The starting design was a 64-residue minibinder that sat against CsgH, a curli-like amyloid fiber formation chaperone from Rhizobiaceae, by pairing its strands with the target's. The structures and binding effects described here are all model predictions, and experiments might show otherwise.

Target sequence: MNGQTILGNSSDPRIKACGVRIGGQEMATLRPFIEGAADLNGSFALSIAKQSPGGSSTTSQKNRFSEGSLGDTQVVINRPGRVRITLVVTDDAGKTLCDLDQTIELSQPMTRI

Starting binder: MRATLEVLERRPNRLSARLRADDAEIEMTWEGPNPSPALQVARIGNVRLVLDPARGRAYVYFDD

Co-folded model of the target and the binder:
């Protein structure tokens, strides 16, 4: 399967969808996103934790966002592996816009031939 | 733009680094007995932090 979307939860009517998009062939590219009102501003925290036989890795990022976009934010990690993804997006008033906490299995790299 | 890279820990089986730039912060950690396949990349905007546990190094790149 090329590309997948892991959906987060939101109770805010300004958010139509949010979550993490996963792509890439040899490596997994994970991109957090929100979709909805364009006048949203705030901050987000993304955490990616991967377990594999050789060890474990953690990547955490936090930044501000504006105009309803989390910008060019991505994490690249190897395939395959078991990955826990957490995302929290908060507006400037302190209201949670998106919450995601899921564990997935990243598949082996896709064969092109 | 101003960015600060800090290597938090460098041990044979653990590598941790933090990048701060403007309002952004990236922290990456790898831990395990076999660092060879553990290359990690995190990007915010035009800044990338690359963690290379096999070589015990962290790199910062600016893409614009």
């Amino acid at each position: 399967m090329n590309g997948q979307t892991i959906l987060g939860n939101s109770s805010d009517p300004r958010i139509k969808a949010c979550g993490v998009r996963i792509g890439g062939q040899e490596m997994a590219t994970l991109r957090p996103f929100i979709e909805g009102a364009a006048d949203l501003n705030g901050s987000f925290a993304l955490s990616i934790a991967k377990q594999s036989p050789g060890g474990s890795s953690t990547t955490s990022q936090k930044n501000r966002f504006s105009e309803g976009s989390l910008g060019d934010t991505q994490v690249v990690i190897n395939r395959p592996g078991r990955v826990r993804i957490t995302l929290v997006v908060t507006d400037d008033a302190g209201k949670t816009l998106c919450d995601l906490d899921q564990t997935i299995e990243l598949s082996q790299p896709m064969t092109r031939i | 733009m101003r960015a600060t890279l800090e290597v938090l820990e460098r041990r044979p089986n653990r590598l941790s680094a933090r990048l701060r730039a403007d309002d952004a912060e990236i922290e990456m950690t790898w831990e395990g007995p076999n660092p060879s396949p553990a290359l990690q990349v995190a990007r915010i905007g035009n800044v990338r932090l690359v963690l290379d546990p096999a070589r015990g190094r962290a790199y910062v790149y600016f893409d614009d």

The binder's third strand, Ala24 to Glu31, ran antiparallel to target Ser56 through Asn63. Its fourth strand and the following loop made backbone hydrogen bonds from Val41, Arg43 and Gly45 to target Val76, Gln74 and Asp72. Each step altered the best design so far, called the parent.

The first step was Glu25Val + Ile44Arg. Against the target, this variant was predicted to perform worse than the parent. Val25 kept the backbone pairing with target Lys62. Arg44 gave up isoleucine's packing on target Gln61 but hydrogen-bonded to target Thr73 and the backbone of Arg64 and Leu70. Those bonds may not have repaid the cost of drawing a charged group out of water.

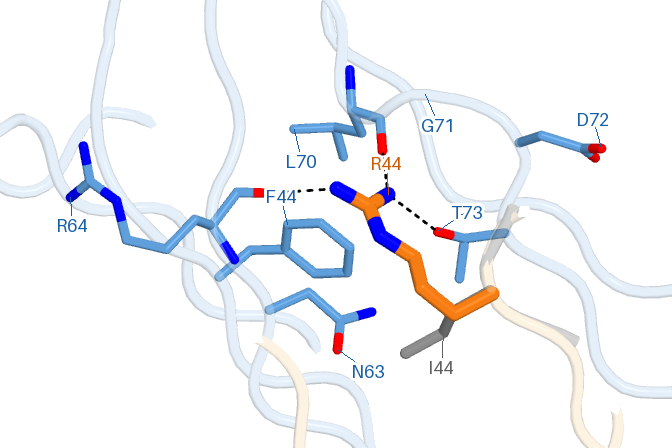
Ile44Arg near target Asn63, Arg64, Leu70 and Thr73, with the old side chain gray, the new one orange and target residues blue. Here and below, any dashes link polar atoms that lie close in one sampled model; the text follows the consensus of the predictions, so the two can differ.

The binder with Ile26Met + Glu31Ala was predicted to underperform the parent. Met26 still packed on target Gln61, and Ala31 stayed paired with target Ser56, though binder Trp30 lost its packing on target Ser57. Both new residues favor strands less than isoleucine does, but the contacts did not single out a cause.

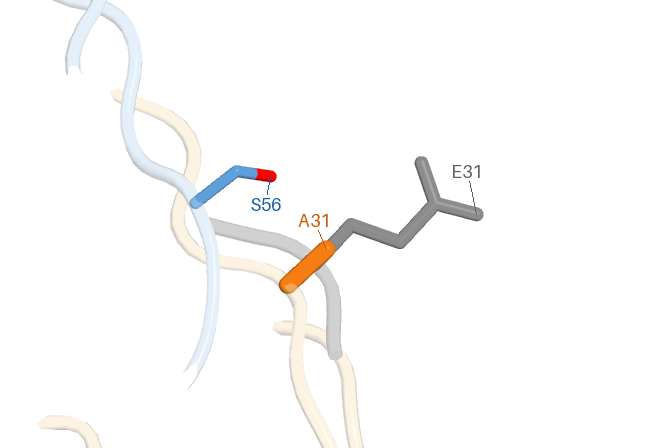
Glu31Ala beside target Ser56.

With Met28Gln + Asn34Pro + Pro37Leu, the modelled hold on the target was neither tighter nor looser, and the parent stayed. Gln28 packed on target Thr59 and added a hydrogen bond to it. Pro34 lost asparagine's backbone bond and packing with target Gly54, while Leu37, like the proline before it, made no lasting contact. A gain and a loss may have cancelled.

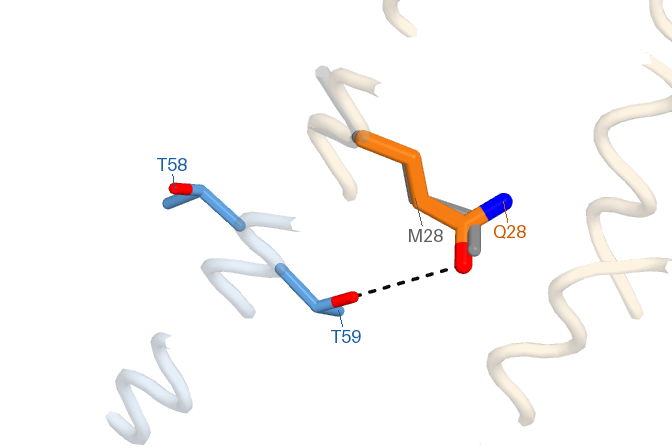
Met28Gln beside target Thr58 and Thr59.

The Glu25Gln + Asn34Val variant performed worse than the parent in the prediction. Gln25 added packing on target Lys62, but Val34 only grazed target Gly54, and binder Trp30 slipped off target Ser57. The previous step had lost the Gly54 contacts without net harm, so that loss alone was an uncertain explanation.

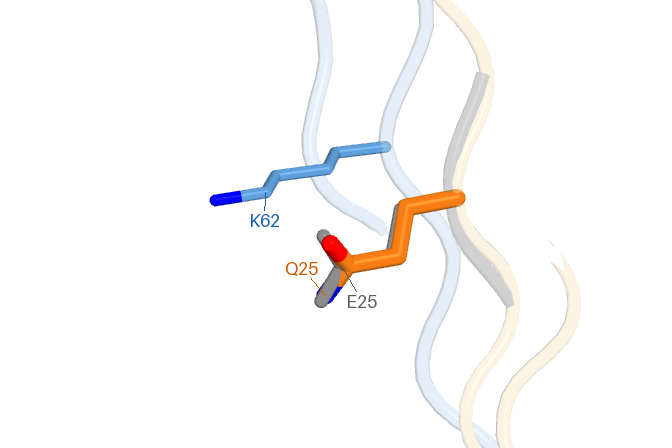
Glu25Gln beside target Lys62.

The binder with Met28Ala + Ala42Phe was predicted to fall far short of the parent. Ala28 was too short to keep methionine's packing on target Thr59. Phe42 reached target Thr59 and Val75, which alanine had only brushed, while binder Gln40 lost target Ser57. The ring may have been too bulky here, or the trimming at 28 too costly.

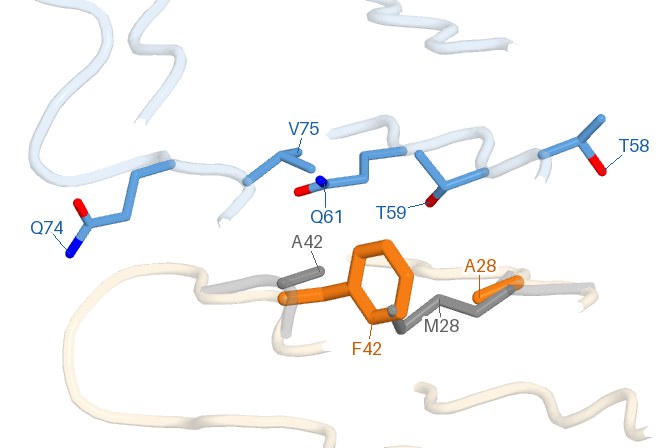
Ala42Phe and Met28Ala near target Thr59, Gln61 and Val75.

Next came Pro37Asp + Ala42Val, and the computed hold was tighter, making this the new parent. Val42 packed on target Thr59 and Val75, as phenylalanine had, but with a compact, branched side chain well suited to a strand. Asp37 came lightly against target Lys50 and Asn78, where its negative charge could complement the lysine. Either might have outweighed the packing lost by binder Trp30 and Ile44.

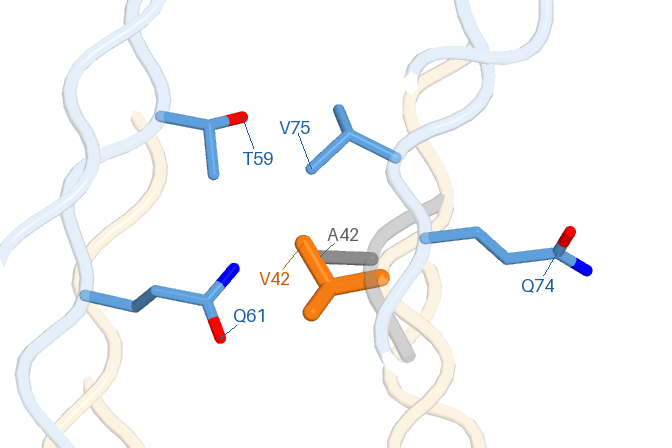
Ala42Val near target Thr59, Gln61, Gln74 and Val75.

Against the target, Trp30Ala + Val41Ile + Arg48Thr was predicted to do worse than the parent. Ile41 preserved valine's contacts with target Val76, position 48 had no steady contact either way, and Trp30 had been touching the target only lightly. Elsewhere, binder Val42 lost target Thr59, and Gly45 lost its backbone bond to target Asp72. Removing the large tryptophan may have unsettled the binder's own sheet.

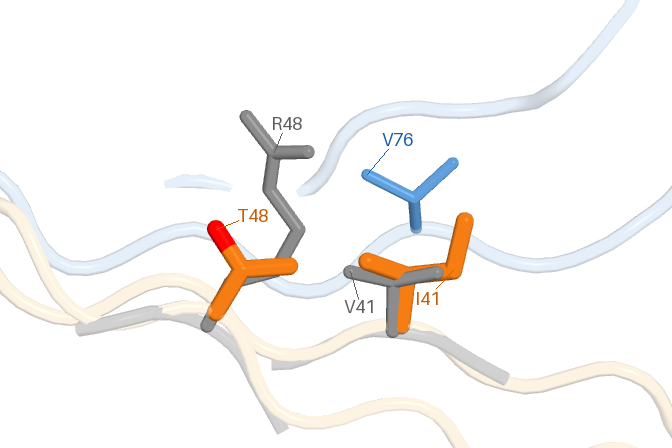
Val41Ile and Arg48Thr, with target Val76.

The binder with Asp23Glu + Gln40Asn + Arg43Tyr also underperformed the parent in the model. Glu23 gained a salt bridge with target Arg64, and Tyr43 extended its packing to target Val76. The shorter Asn40 hydrogen-bonded to target Ser57 instead of Thr59 and stopped packing on the serine, while binder Gly45 again let go of target Asp72. The new side-chain contacts perhaps could not make up for frayed strand pairing.

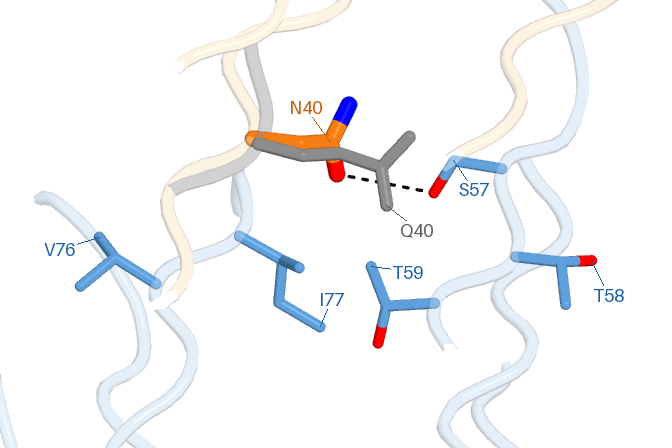
Gln40Asn near target Ser57, Thr59 and Ile77.

Met28His + Thr29Gln + Gln40Thr tightened the predicted hold and was carried forward. His28 exchanged methionine's packing on target Thr59 for a hydrogen bond, while Thr40 left target Ser57 and Thr59 to pack on Ile77. Gln29 kept the backbone pairing with target Thr58. Binder Trp30 and Ile44 regained some packing as Val41 and Val42 lost some. Plausibly the partners were better matched, with a polar ring at the threonine and a small branched residue at the isoleucine.

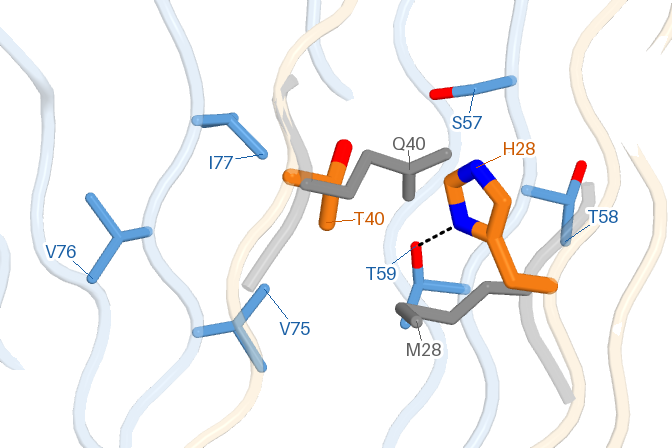
Gln40Thr and Met28His near target Ser57, Thr59 and Ile77.

The Glu25Ile + Arg43Glu variant was predicted to perform better than the parent, and took its place. Ile25 kept the backbone bond to target Lys62 and brought a strong preference for strands. Glu43 gave up the salt bridge that arginine had by then formed with target Asp72, but added a hydrogen bond to target Gln74 and one from its backbone to target Thr73. Binder Val41 packed on target Val76 again. Closer strand pairing may have mattered more than the charge pair.

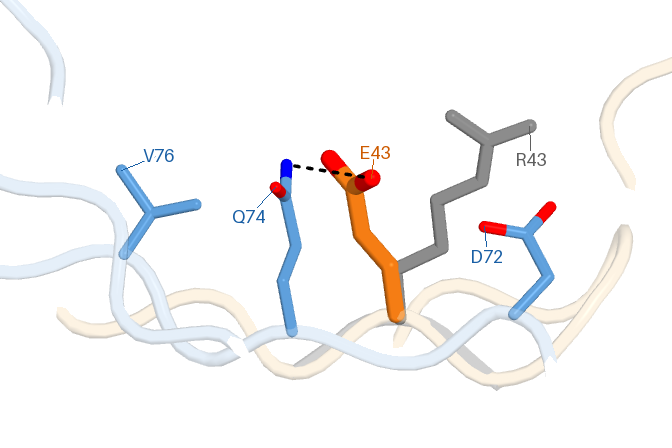
Arg43Glu near target Asp72, Gln74 and Val76.

The binder with Leu39Asp + Glu43Gly was expected to bind far more weakly than the parent. Asp39 left leucine's partner, target Met27, for a salt bridge with target Lys50 and hydrogen bonds to Ser57 and Asn78. Meanwhile binder Asp37 lost its bonds to target Lys50 and Ser52, and Thr40 lost target Ile77. Gly43 kept only the backbone pairing with target Gln74. The new polar contacts thus came at the expense of existing ones, and flexible glycine probably weakened the strand.

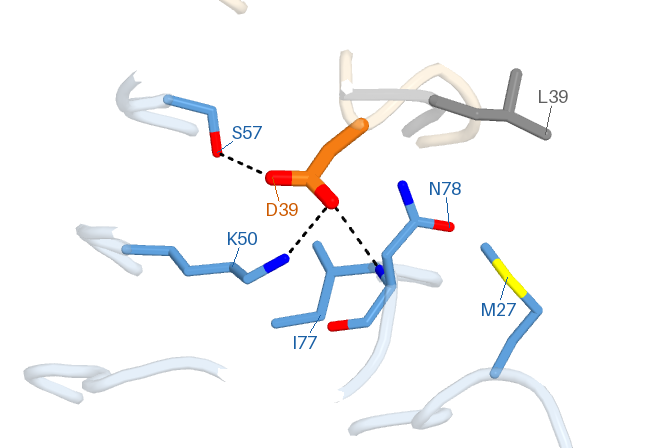
Leu39Asp near target Met27, Lys50, Ser57, Ile77 and Asn78.

Asn34Pro + Glu43Arg + Ile44Ala left the modelled hold far looser. The binder could not be placed reliably, so no new contacts could be read. The replaced residues had engaged target Gly54, Thr73, Gln74 and Gln61. Pro34 and Arg43 had each appeared in designs that docked, which cast suspicion on Ala44 or on the combination.

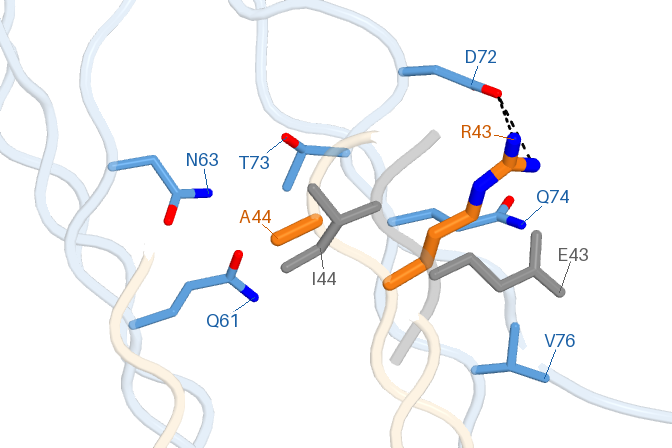
Glu43Arg and Ile44Ala, with target Gln61, Asn63, Thr73 and Gln74.

The His28Asn + Ala58Leu variant performed far worse than the parent in the prediction. Asn28 still hydrogen-bonded to target Thr59 and also packed on it, and binder position 58 made no steady contact before or after. Binder Asp37 and Glu43 lost backbone bonds to target Lys50 and Thr73. The local contacts did not explain so large a drop, though the bigger leucine may have strained the binder's fold.

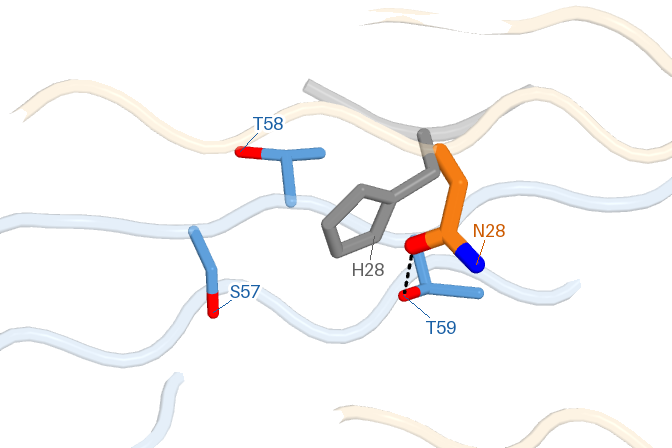
His28Asn near target Ser57, Thr58 and Thr59.

The binder with Glu27Asp + Val41Ile was predicted to match the parent, which was retained. Asp27 stayed paired with target Ser60 and Ile41 with target Val76, although binder Val42 lost its packing on target Val75. Both replacements preserved the side chain's character. Since Ile41 seemed tolerated here, its two companions became the likelier causes of the earlier decline.

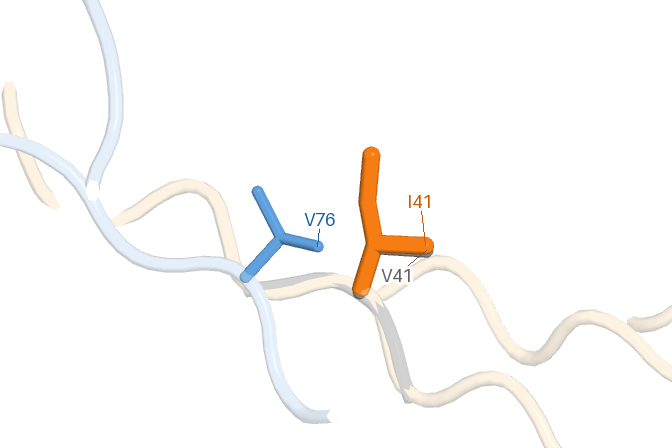
Val41Ile beside target Val76.

After Ile25Glu + Trp30Gly + Leu39Pro, the computed hold was far looser, and no dependable binding pose emerged. In the parent, these positions had met target Lys62, Ser57 and Met27. Glu25 had been present in the starting design, so the more probable trouble was a glycine within the third strand or a proline just before the fourth.

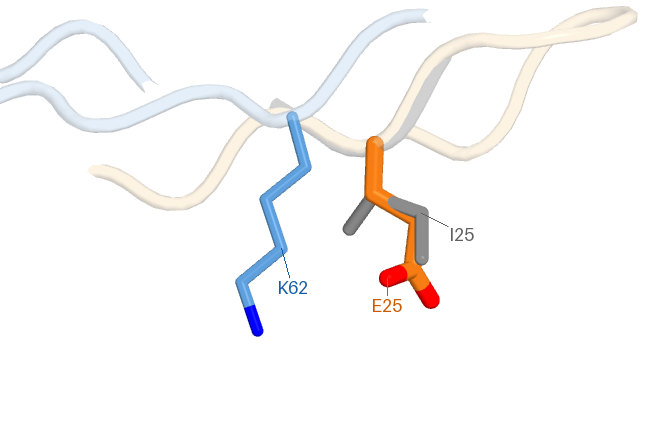
Ile25Glu, with target Lys62.

Against the target, Leu39Pro + Val41Gly was predicted to perform far worse than the parent. Again the binder's placement was too uncertain to interpret. The replacements removed the side chains that had packed on target Met27 and Val76. Proline also lacks a backbone NH and glycine favors strands poorly, so either could have disrupted the pairing.

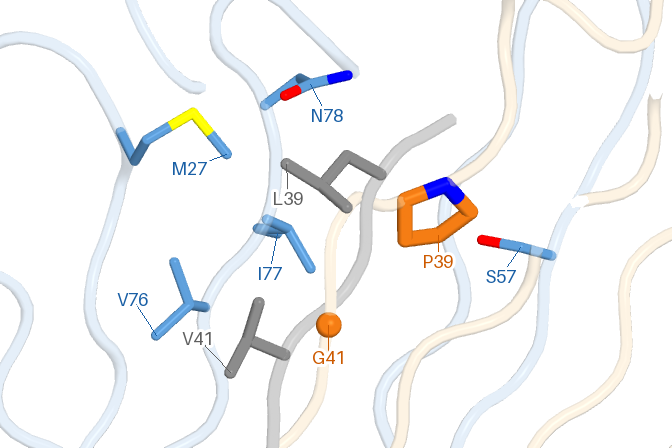
Leu39Pro and Val41Gly, with target Met27, Val76 and Ile77.

The binder with Val41Asn + Glu43Gln fell far below the parent in predicted binding. Asn41 kept both backbone pairing and packing with target Val76, but set a polar amide against a hydrophobic side chain. Gln43 still hydrogen-bonded to target Gln74 while losing the packing on it and the bond to target Thr73. Binder Asp37 also lost backbone bonds to target Lys50 and Asn78. Similar contacts seem to have concealed a poorer chemical match.

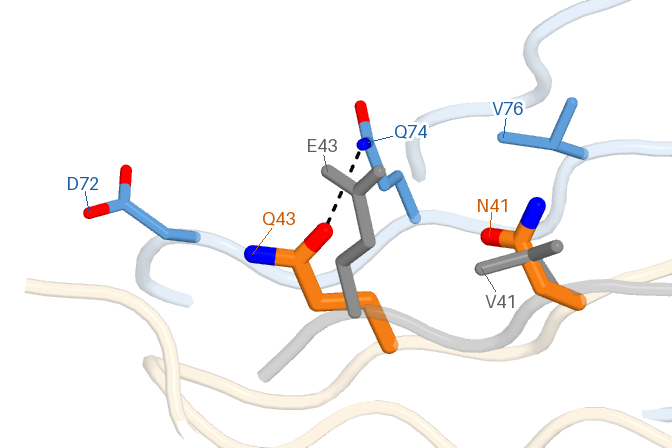
Glu43Gln and Val41Asn near target Asp72, Gln74 and Val76.

The best design overall was therefore the parent established by Glu25Ile + Arg43Glu, which also carried Pro37Asp + Ala42Val and Met28His + Thr29Gln + Gln40Thr. It was predicted to bind far better than the start, with a confidently modelled interface.

Final binder: MRATLEVLERRPNRLSARLRADDAIIEHQWEGPNPSDALTVVEIGNVRLVLDPARGRAYVYFDD

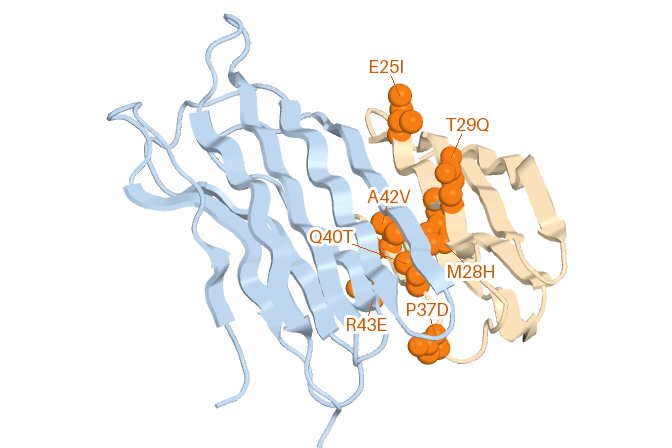
The final complex, with the target pale blue, the binder pale orange and side chains that differ from the start as orange spheres.

For this target, the predictions favored a binder that paired with two strands at once. Binder positions 25, 27, 29 and 31 bonded to the backbone of target Lys62, Ser60, Thr58 and Ser56, and positions 41, 43 and 45 to that of Val76, Gln74 and Asp72. The preferred side chains were compact and branched at 40, 41 and 42, facing target Ile77, Val76 and Val75, and hydrophobic at 26, 44 and 39, against target Gln61 and Met27. Among polar residues, the best design had histidine at 28 for target Thr59, aspartate at 37 near target Lys50 and Ser52, and glutamate at 43 for target Gln74. It also had isoleucine at 25 and kept tryptophan at 30.

The predictions argued against glycine in the paired strands, proline or aspartate at 39, a polar residue at 41, an aromatic ring at 42, and trimming 28, 30 or 44 to alanine. Extra salt bridges or hydrogen bonds did not ensure a better outcome when existing contacts gave way. Because every step combined replacements, these preferences remain inferences from groups of changes.